# An antibody Fv against a Flavobacterium Bet v I/Major latex protein domain

The target was a Bet v I/Major latex protein domain-containing protein from Flavobacterium.

Target sequence: MGTEKQSVASQGIVNCNSSIIWQKLIEFGGTEKFVPELIERVVVEGTGIGSIRTIHIKGGGEIIEKLTSVNADKMEMKFIIISTPMPIQNYEGIFTVTHIDDTTCSVLFESIYNVLPEQKAEIYNVIKDFQTVFISNLDK

Starting Fv, numbered sequentially along each chain: VH: QVKLQQSGAEFVKAGASVKLSCKTSGYTLSIGAMHWVKQSPGQGLEWIGEISMRTDIINYNQKFKGKATLTVDKSSSTAYMHLNSLTSEDSAVYYCTSIGNMGASWGQGTTVTVSS VL: DIELTQSPLSLPVSLGDQASISCTSSQSVKNPFGLNMLHWYLQKPGQSPKLLIYTYNIRVSGVPDRFSGSGSGTDFTLKISRVEAADLGIYFCSQSVKKTVTFGGGTKLEIK

Predicted complex (target, then binder):
């Protein structure tokens, strides 16, 4: 049984200036503050496109991600998962920050990946919850 | 999948130390943590610990703290386990293993035989 | 630490039989993602363990469809619908949800 493509998106309002949020995202670190219930520590190697982050999971294991695209004019960045304990393949994450006013922005977090059909519903919920928590803590 | 090649058998005296190796073939980026497992006579399996191949962050089974020391040489993509103050209770087969990306790789195992 | 209790310890079978192996955990094996991090391995004589089932119910690539994993709560089962000679050996369950990984005591699948 082969894997199937699945797409999950979450959007939220962040009570912080879009330039500040954009910088946090492209620095590629700080994820233990964004998803504190899951992430014990993040280690970033390099800067800009091609940088690698290693996310150490509470309870053990790690996720390794690579920053693949940065478009400052659109405030859009993309990254891929290189290694994960989750039963997914070919993951790409996409963040888009949209200016609202001096103290507020909108953040769209999109995830595209392959997953076994019998795991689609479970993994959808895992990814959706992760996206929601991540966005809700971006101003912290 | 990634292949793990372990060092050869060790025949050593009690009180000595040994350093076991586990060389990966291929991408260090695709391997997360390297785990070490002891298989005692009677075929029980015990987890010794894990080391991140990228960050050197280590988690030990408390039972093996002080007995085992895990290290990585990133340039050669090789993980190491040092076992000190060997006793007959340390005679076992030791495995390295990596789990992730919907799969797992196990080394072929290294037999350590400790004589008095 | 999470204890994993396997039963039976020895499972004699004839070729072509169905086999069922149980693994019970002393506490939840769900990781922070909500995934059951309970795995099944086969170790054949003279070989290293090989992963058969990842996250309780996913067959690893190349594993025959006669192998299936299932579970509910803390109780997990590996089934082999038609045992072949290549399936003989010792089966282990393992959990990787806490910092300390643990293994079940093993189940030897053997002829007769």
């Amino acid at each position: 049984m082969g894997t199937e493509k699945q797409s999950v998106a979450s959007q939220g309002i962040v009570n912080c200036n879009s330039s500040i949020i954009w910088q946090k995202l492209i620095e590629f670190g700080g994820t233990e503050k964004f998803v504190p219930e899951l992430i014990e520590r993040v280690v970033v190697e390099g800067t800009g496109i091609g940088s690698i982050r290693t996310i150490h999971i509470k309870g053990g294991g790690e996720i390794i991600e690579k920053l693949t695209s940065v478009n400052a004019d659109k405030m859009e960045m993309k990254f891929i998962i290189i290694s994960t304990p989750m039963p997914i393949q070919n993951y790409e994450g996409i963040f888009t920050v949209t200016h609202i006013d001096d103290t507020t922005c909108s953040v769209l977090f999109e995830s595209i990946y392959n997953v076994l059909p019998e795991q689609k519903a479970e993994i959808y919920n895992v990814i959706k919850d992760f996206q929601t928590v991540f966005i809700s803590n971006l101003d912290k | 999948q990634v292949k793990l090649q372990q060092s050869g058998a060790e025949f050593v005296k009690a009180g000595a130390s040994v350093k076991l190796s586990c060389k990966t073939s291929g991408y260090t980026l695709s391997i997360g943590a390297m785990h070490w497992v002891k298989q005692s006579p009677g075929q029980g399996l015990e987890w010794i610990g894990e080391i991140s191949m990228r960050t050197d962050i280590i988690n030990y089974n408390q039972k093996f703290k002080g007995k085992a020391t895990l290290t990585v040489d990133k340039s050669s993509s090789t993980a190491y386990m040092h076992l000190n103050s060997l006793t007959s209770e340390d005679s076992a087969v030791y495995y390295c293993t990596s789990i992730g990306n919907m799969g797992a790789s196990w080394g072929q195992g290294t037999t350590v035989t400790v004589s008095s | 630490d999470i204890e994993l209790t396997q039963s039976p310890l020895s499972l004699p079978v004839s070729l072509g039989d169905q086999a069922s192996i149980s693994c019970t955990s002393s506490q939840s094996v769900k990781n922070p993602f909500g995934l059951n991090m309970l795995h099944w391995y086969l170790q054949k004589p003279g070989q290293s363990p090989k992963l058969l089932i990842y996250t309780y119910n996913i067959r690893v690539s190349g594993v025959p469809d006669r192998f299936s994993g299932s579970g509910s709560g803390t109780d997990f089962t590996l089934k082999i619908s038609r045992v072949e000679a290549a399936d003989l050996g010792i089966y282990f369950c393992s959990q990787s949800v806490k910092k300390t990984v643990t293994f079940g005591g093993g189940t030897k699948l053997e002829i007769k």

All structures and outcomes here were computed, with each candidate judged by how a structure prediction model rated its interface and never by experiment.

## VH R54H and VH M102L

Combining VH R54H with VH M102L was predicted to diminish binding sharply. In the starting design, VH Arg54 in CDR-H2 formed a salt bridge with target Glu45 and rested against target Ile64. VH Met102 in CDR-H3 lay against the target's Pro87, Ile88, Gln89 and Leu116.

Histidine is shorter than arginine and mostly neutral, while leucine is branched and less adaptable than methionine. Either could have mattered, but the candidate could not be placed reliably on the target, so its contacts offered no explanation. The starting design remained the parent sequence.

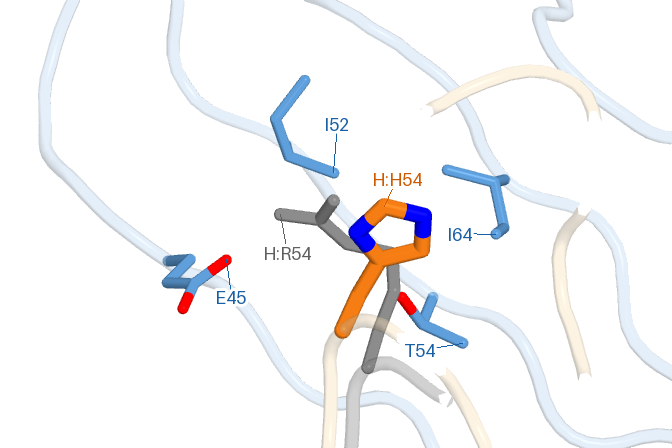
VH R54H near target Glu45, Ile52, Thr54 and Ile64, with the old side chain in gray, the new one in orange and target residues in blue. Here and below, any dashes link polar atoms that lie close in one sampled model; the discussion ignores those that don't recur across predictions.

## VH G100Q

VH G100Q gave a large predicted gain. VH Gly100 in CDR-H3 had only grazed target Thr84. Glutamine hydrogen-bonded to the target's Glu62 backbone and Ser83, and settled against Thr84. Its amide can both donate and accept hydrogen bonds, which probably suited polar groups that glycine could not reach. This candidate became the parent sequence.

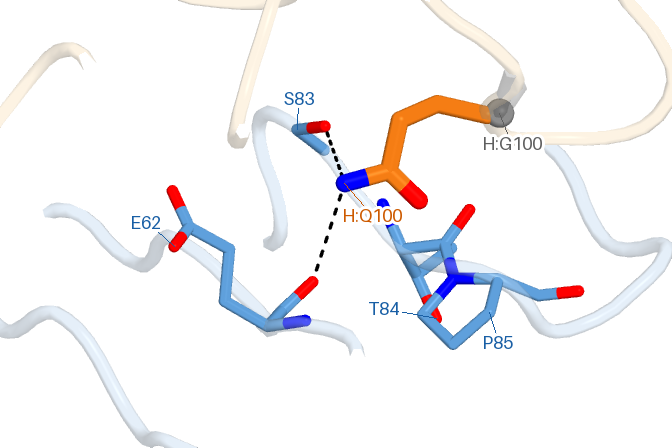
VH G100Q beside target Glu62, Ser83, Thr84 and Pro85.

## VH S52D and VL I58T

The pair VH S52D and VL I58T was expected to reduce affinity greatly. In the parent, VH Ser52 in CDR-H2 hydrogen-bonded to target Glu62, and VL Ile58 in CDR-L2 covered the target's Pro87, Leu116 and Gln119.

Aspartate might have been repelled by the glutamate, and threonine offered less nonpolar surface than isoleucine. The modelled complex was too uncertain to check either idea, and neither mutation was kept.

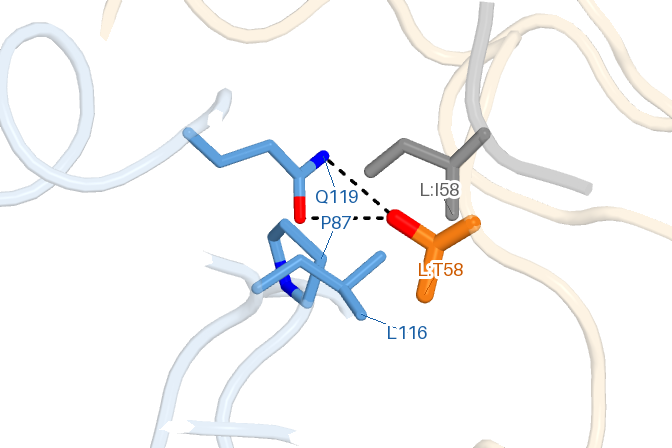
VL I58T beside target Pro87, Leu116 and Gln119.

## VH L29I and VH I57Y

Together, VH L29I and VH I57Y were predicted to boost binding. In CDR-H1, VH Leu29 had touched target Ile82, and isoleucine reached target Ile52 as well. In CDR-H2, VH Ile57 had lain against target Arg41 and His56, whereas tyrosine kept only His56. Salt bridges also appeared between VH Asp56 and target Arg41, and between framework VH Lys74 and target Glu45.

Wider hydrophobic contact, an aromatic partner for the histidine or the new charge pairs could have contributed, but this candidate did not separate them. Both mutations entered the parent sequence.

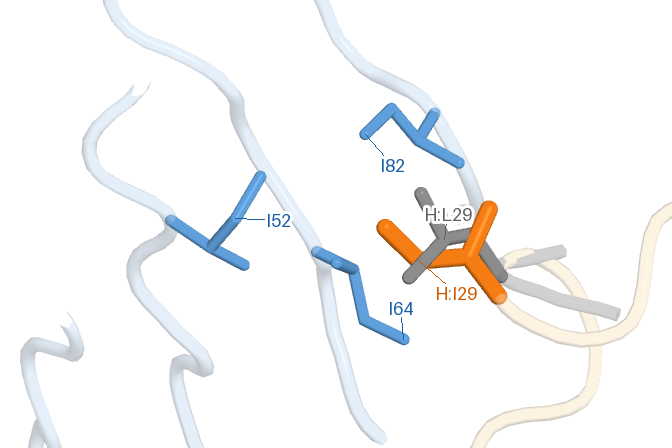
VH L29I among target Ile52, Ile64 and Ile82.

## VH Q100L

By the score, VH Q100L was far inferior. In the current parent, VH Gln100 hydrogen-bonded to target Ser83. Leucine merely brushed the target's Gly60, Gly61 and Pro85, and the salt bridge from VH Lys74 to target Glu45 disappeared. Leucine has similar bulk but no polar group, suggesting that this site needed hydrogen bonding more than filling. Glutamine was retained.

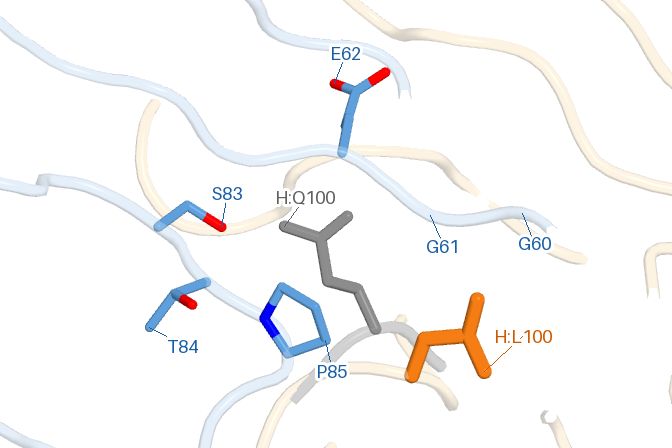
VH Q100L near target Gly60, Gly61, Glu62, Ser83, Thr84 and Pro85.

## VH Q100G

The reversion VH Q100G produced a predicted loss. Glycine gave up the hydrogen bond to target Ser83 and made only faint contact with target Thr84 and Pro85. VL Ile58 also lost touch with target Pro87.

The penalty was milder than with leucine, perhaps because an empty polar site cost less than a nonpolar group placed within it. The parent sequence kept VH Gln100.

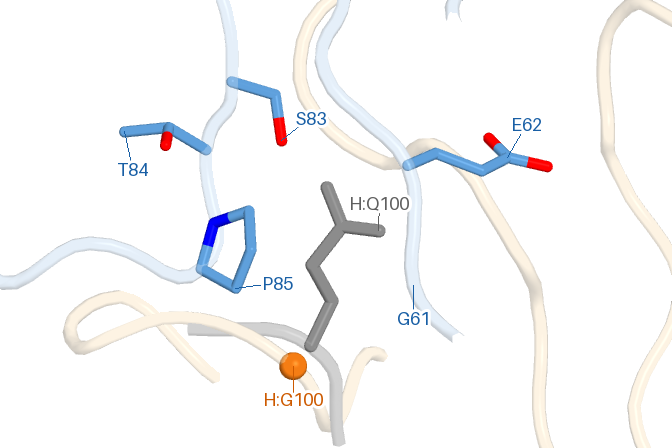
VH Q100G near target Gly61, Glu62, Ser83, Thr84 and Pro85.

## VH S30G and VL Y54R

A large predicted loss followed VH S30G with VL Y54R. VH position 30 in CDR-H1 hydrogen-bonded to target Ser83 through its backbone, so glycine preserved that bond. Framework VL Tyr54 had leaned on target Pro85 and hydrogen-bonded to its backbone, but arginine found no stable partner.

Elsewhere, hydrogen bonds formed from the VH Ala33 backbone to target Glu62 and from VH Tyr57 to target Glu40. However, VH Tyr27 left target Ile82, VH Ile29 left target Ile52, and VH Lys74 lost its salt bridge. Removing an aromatic ring from against proline was a plausible cause, as was a more flexible CDR-H1. Both mutations were dropped.

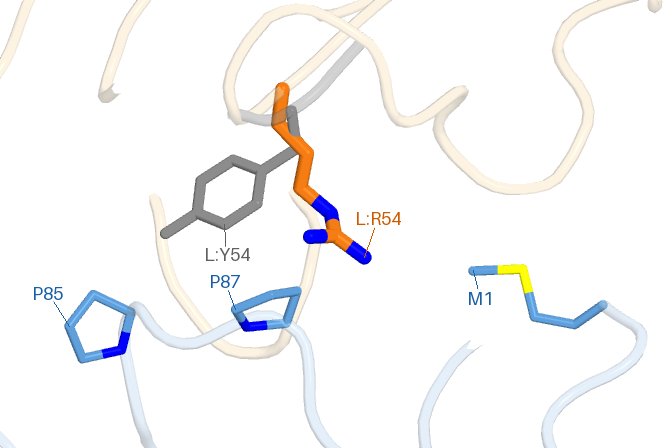
VL Y54R with target Met1, Pro85 and Pro87.

## VL L35Y

VL L35Y was expected to reduce affinity. VL Leu35 in CDR-L1 had contacted target Met86 and Glu122. Tyrosine kept Met86 and exchanged Glu122 for the target's Pro87, Ile123 and Val126, while VH Gln100 gained a hydrogen bond to the backbone of target Gly61.

These apparently favorable contacts did not explain the result, although the ring may have been awkwardly large beside the target helix. Leucine stayed.

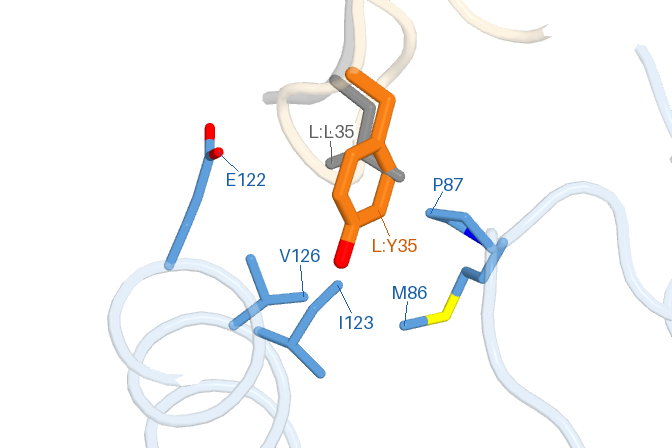
VL L35Y among target Met86, Pro87, Glu122, Ile123 and Val126.

## VH T55S

VH T55S was predicted to diminish binding substantially. VH Thr55 in CDR-H2 sat against the target's strand residues Val43, Thr54 and His56, and hydrogen-bonded to His56. Serine preserved that bond and the Val43 contact, but no longer nestled against Thr54 or His56. The VH Ser52 hydrogen bond to target Glu62 and the VH Lys74 salt bridge to target Glu45 were also lost.

Serine lacks only threonine's methyl group, which therefore seemed to help seat the loop on the sheet. The parent sequence was unchanged.

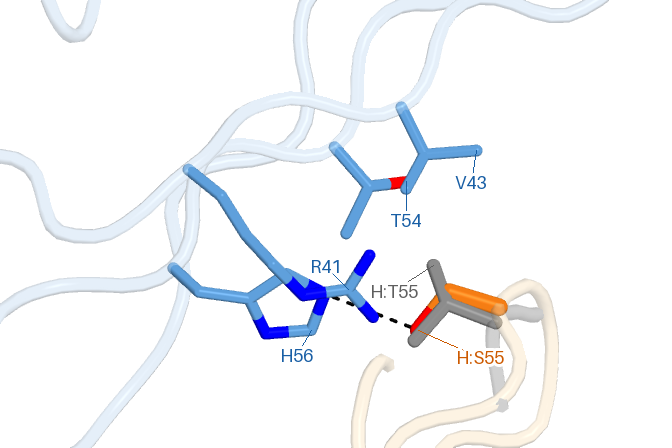
VH T55S beside target Arg41, Val43, Thr54 and His56.

## VH I99V and VL P32L

The candidate carrying VH I99V and VL P32L was superior by the score. Neither residue at VH position 99 in CDR-H3 contacted the target consistently. In CDR-L1, VL Pro32 had touched the target's Leu38, Ile57 and Lys58, and leucine kept Leu38 and Lys58. VH Gln100 came to rest against target Thr84 and Pro85, and VH Asn101 gained a hydrogen bond to the target Ile82 backbone.

The added contacts lay in CDR-H3, so the benefit may have come from loop positioning. Neither mutation could be credited alone, and both passed into the parent sequence.

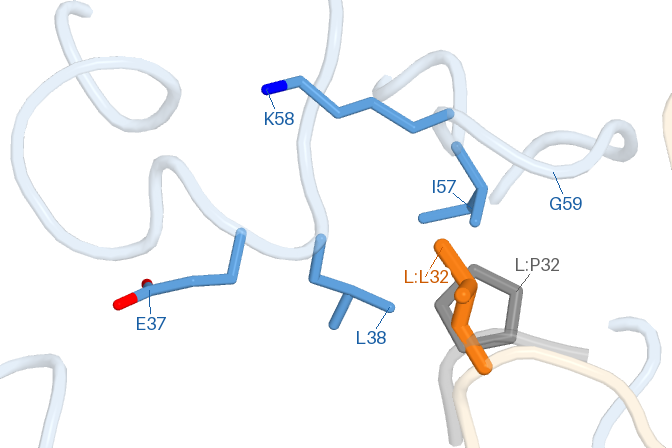
VL P32L near target Glu37, Leu38, Ile57, Lys58 and Gly59.

## VH R54S and VH Y57F

Pairing VH R54S with VH Y57F led to a predicted loss. Serine gave up arginine's salt bridge to target Glu45 and its close contact with Ile64, only skimming that surface. Phenylalanine kept tyrosine's contact with target His56 and added Glu40. VL Leu35 reached target Ile123, but the VH Asp56 salt bridge to target Arg41 and the backbone hydrogen bond between VL Lys98 and target Gly59 vanished.

The lost charge pairs offered a likely explanation, though the missing tyrosine hydroxyl could also have mattered. The pair was not carried forward.

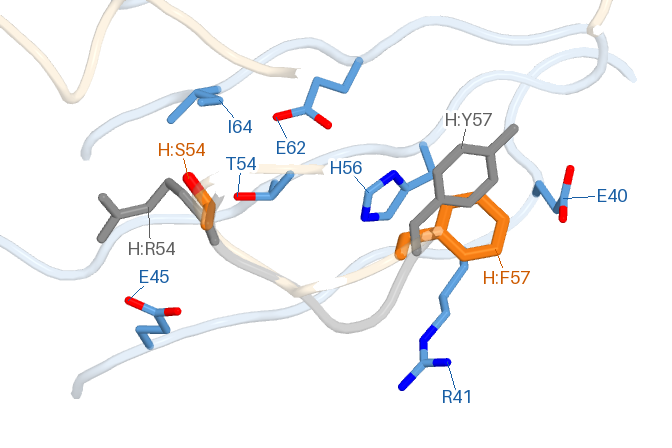
VH R54S and VH Y57F with target Glu40, Arg41, Glu45, Thr54, His56, Glu62 and Ile64.

## VH R54W and VL K98E

Affinity was expected to fall steeply with VH R54W and VL K98E. Tryptophan maintained arginine's contact with target Ile64 but could not form the salt bridge to Glu45. In CDR-L3, VL Lys98 had shared a backbone hydrogen bond with target Gly59, which glutamate scarcely reached. VH Gln100 also slipped off target Pro85.

Both mutations removed positive charge facing a glutamate-rich target, which may have been unfavorable. Every replacement of VH Arg54 had fared worse, though always alongside another mutation. The parent sequence stood.

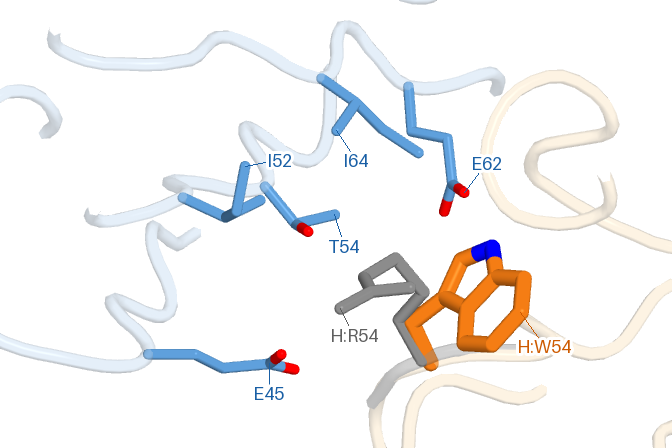
VH R54W near target Glu45, Ile52, Thr54, Glu62 and Ile64.

## VH I31W

For VH I31W, the predicted loss was large. Both residues at this CDR-H1 position made only marginal contact with the target's Glu62, Ile64 and Ser83. Meanwhile, VH Tyr27 lost target Ile82, and VL Lys98 lost its backbone bond to target Gly59. The local contacts explained little, but the bulky indole may have shifted the Fv. Isoleucine was kept.

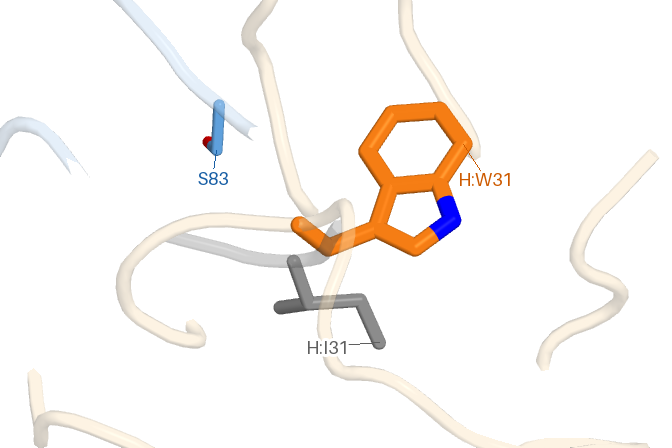
VH I31W beside target Ser83.

## VH I29L

Reverting with VH I29L left predicted binding essentially unchanged. Leucine kept the contact with target Ile82 and gave up target Ile52, which thus appeared dispensable. This suggested that VH I57Y had supplied most of the earlier paired gain, although the surrounding sequence had since changed. VH Ile29 remained in the parent sequence.

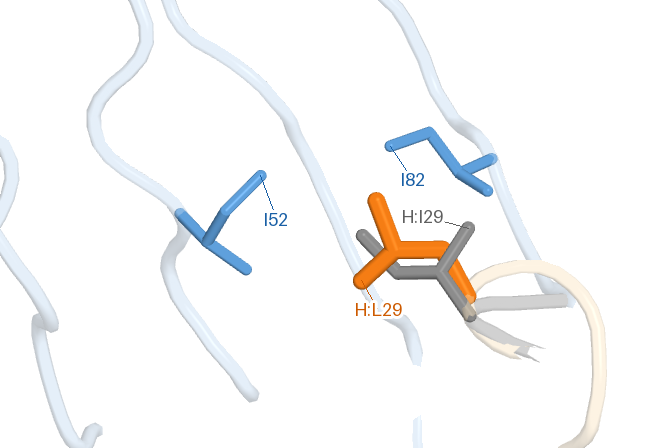
VH I29L beside target Ile52 and Ile82.

## The resulting design

The best design carried VH L29I, I57Y, I99V and G100Q together with VL P32L. It was far superior to the start by the score, and its interface was modelled with confidence.

Final Fv: VH: QVKLQQSGAEFVKAGASVKLSCKTSGYTISIGAMHWVKQSPGQGLEWIGEISMRTDYINYNQKFKGKATLTVDKSSSTAYMHLNSLTSEDSAVYYCTSVQNMGASWGQGTTVTVSS VL: DIELTQSPLSLPVSLGDQASISCTSSQSVKNLFGLNMLHWYLQKPGQSPKLLIYTYNIRVSGVPDRFSGSGSGTDFTLKISRVEAADLGIYFCSQSVKKTVTFGGGTKLEIK

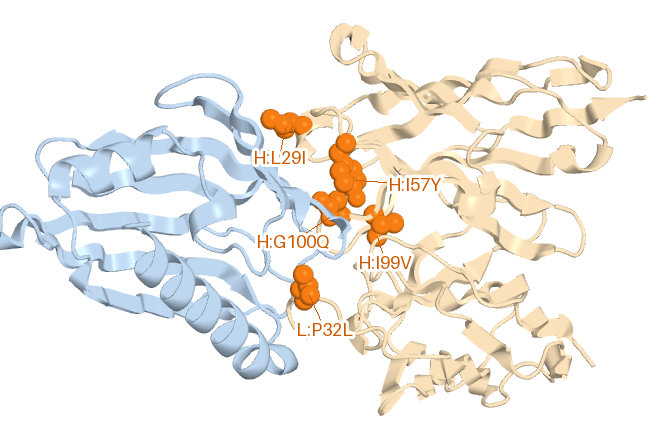
The whole final complex, with the target in pale blue, the binder in pale orange and side chains that differ from the start as orange spheres.

## What the predictions favored

Along the target's Ile82 to Pro87 stretch, the predictions favored polar side chains in CDR-H3. Glutamine at VH 100, bonding to target Ser83 and the Glu62 backbone, was the best-supported choice, and VH Asn101 bonded to the neighboring target backbone. Either leucine or isoleucine served at VH 29 against target Ile82.

On the target's sheet, VH Thr55 needed both its methyl group and, presumably, its hydroxyl near His56, with VH Tyr57 alongside. The favored design also matched charges, pairing VH Arg54 and Lys74 with target Glu45, VH Asp56 with target Arg41, and VL Lys99 with target Glu40. VH Ser52 offered a neutral donor to target Glu62. These pairings were not tested individually.

Around target Leu38 and Pro85 to Pro87, the favored design used nonpolar or aromatic residues: VH Met102 and VL Leu32, Phe33, Leu35, Tyr54 and Ile58.

Single mutations argued against leucine or glycine at VH 100, serine at VH 55, tryptophan at VH 31 and tyrosine at VL 35. Less certainly, paired mutations argued against replacing VH Arg54, VL Tyr54 or VL Ile58, and against adding acidic residues at VH 52 or VL 98.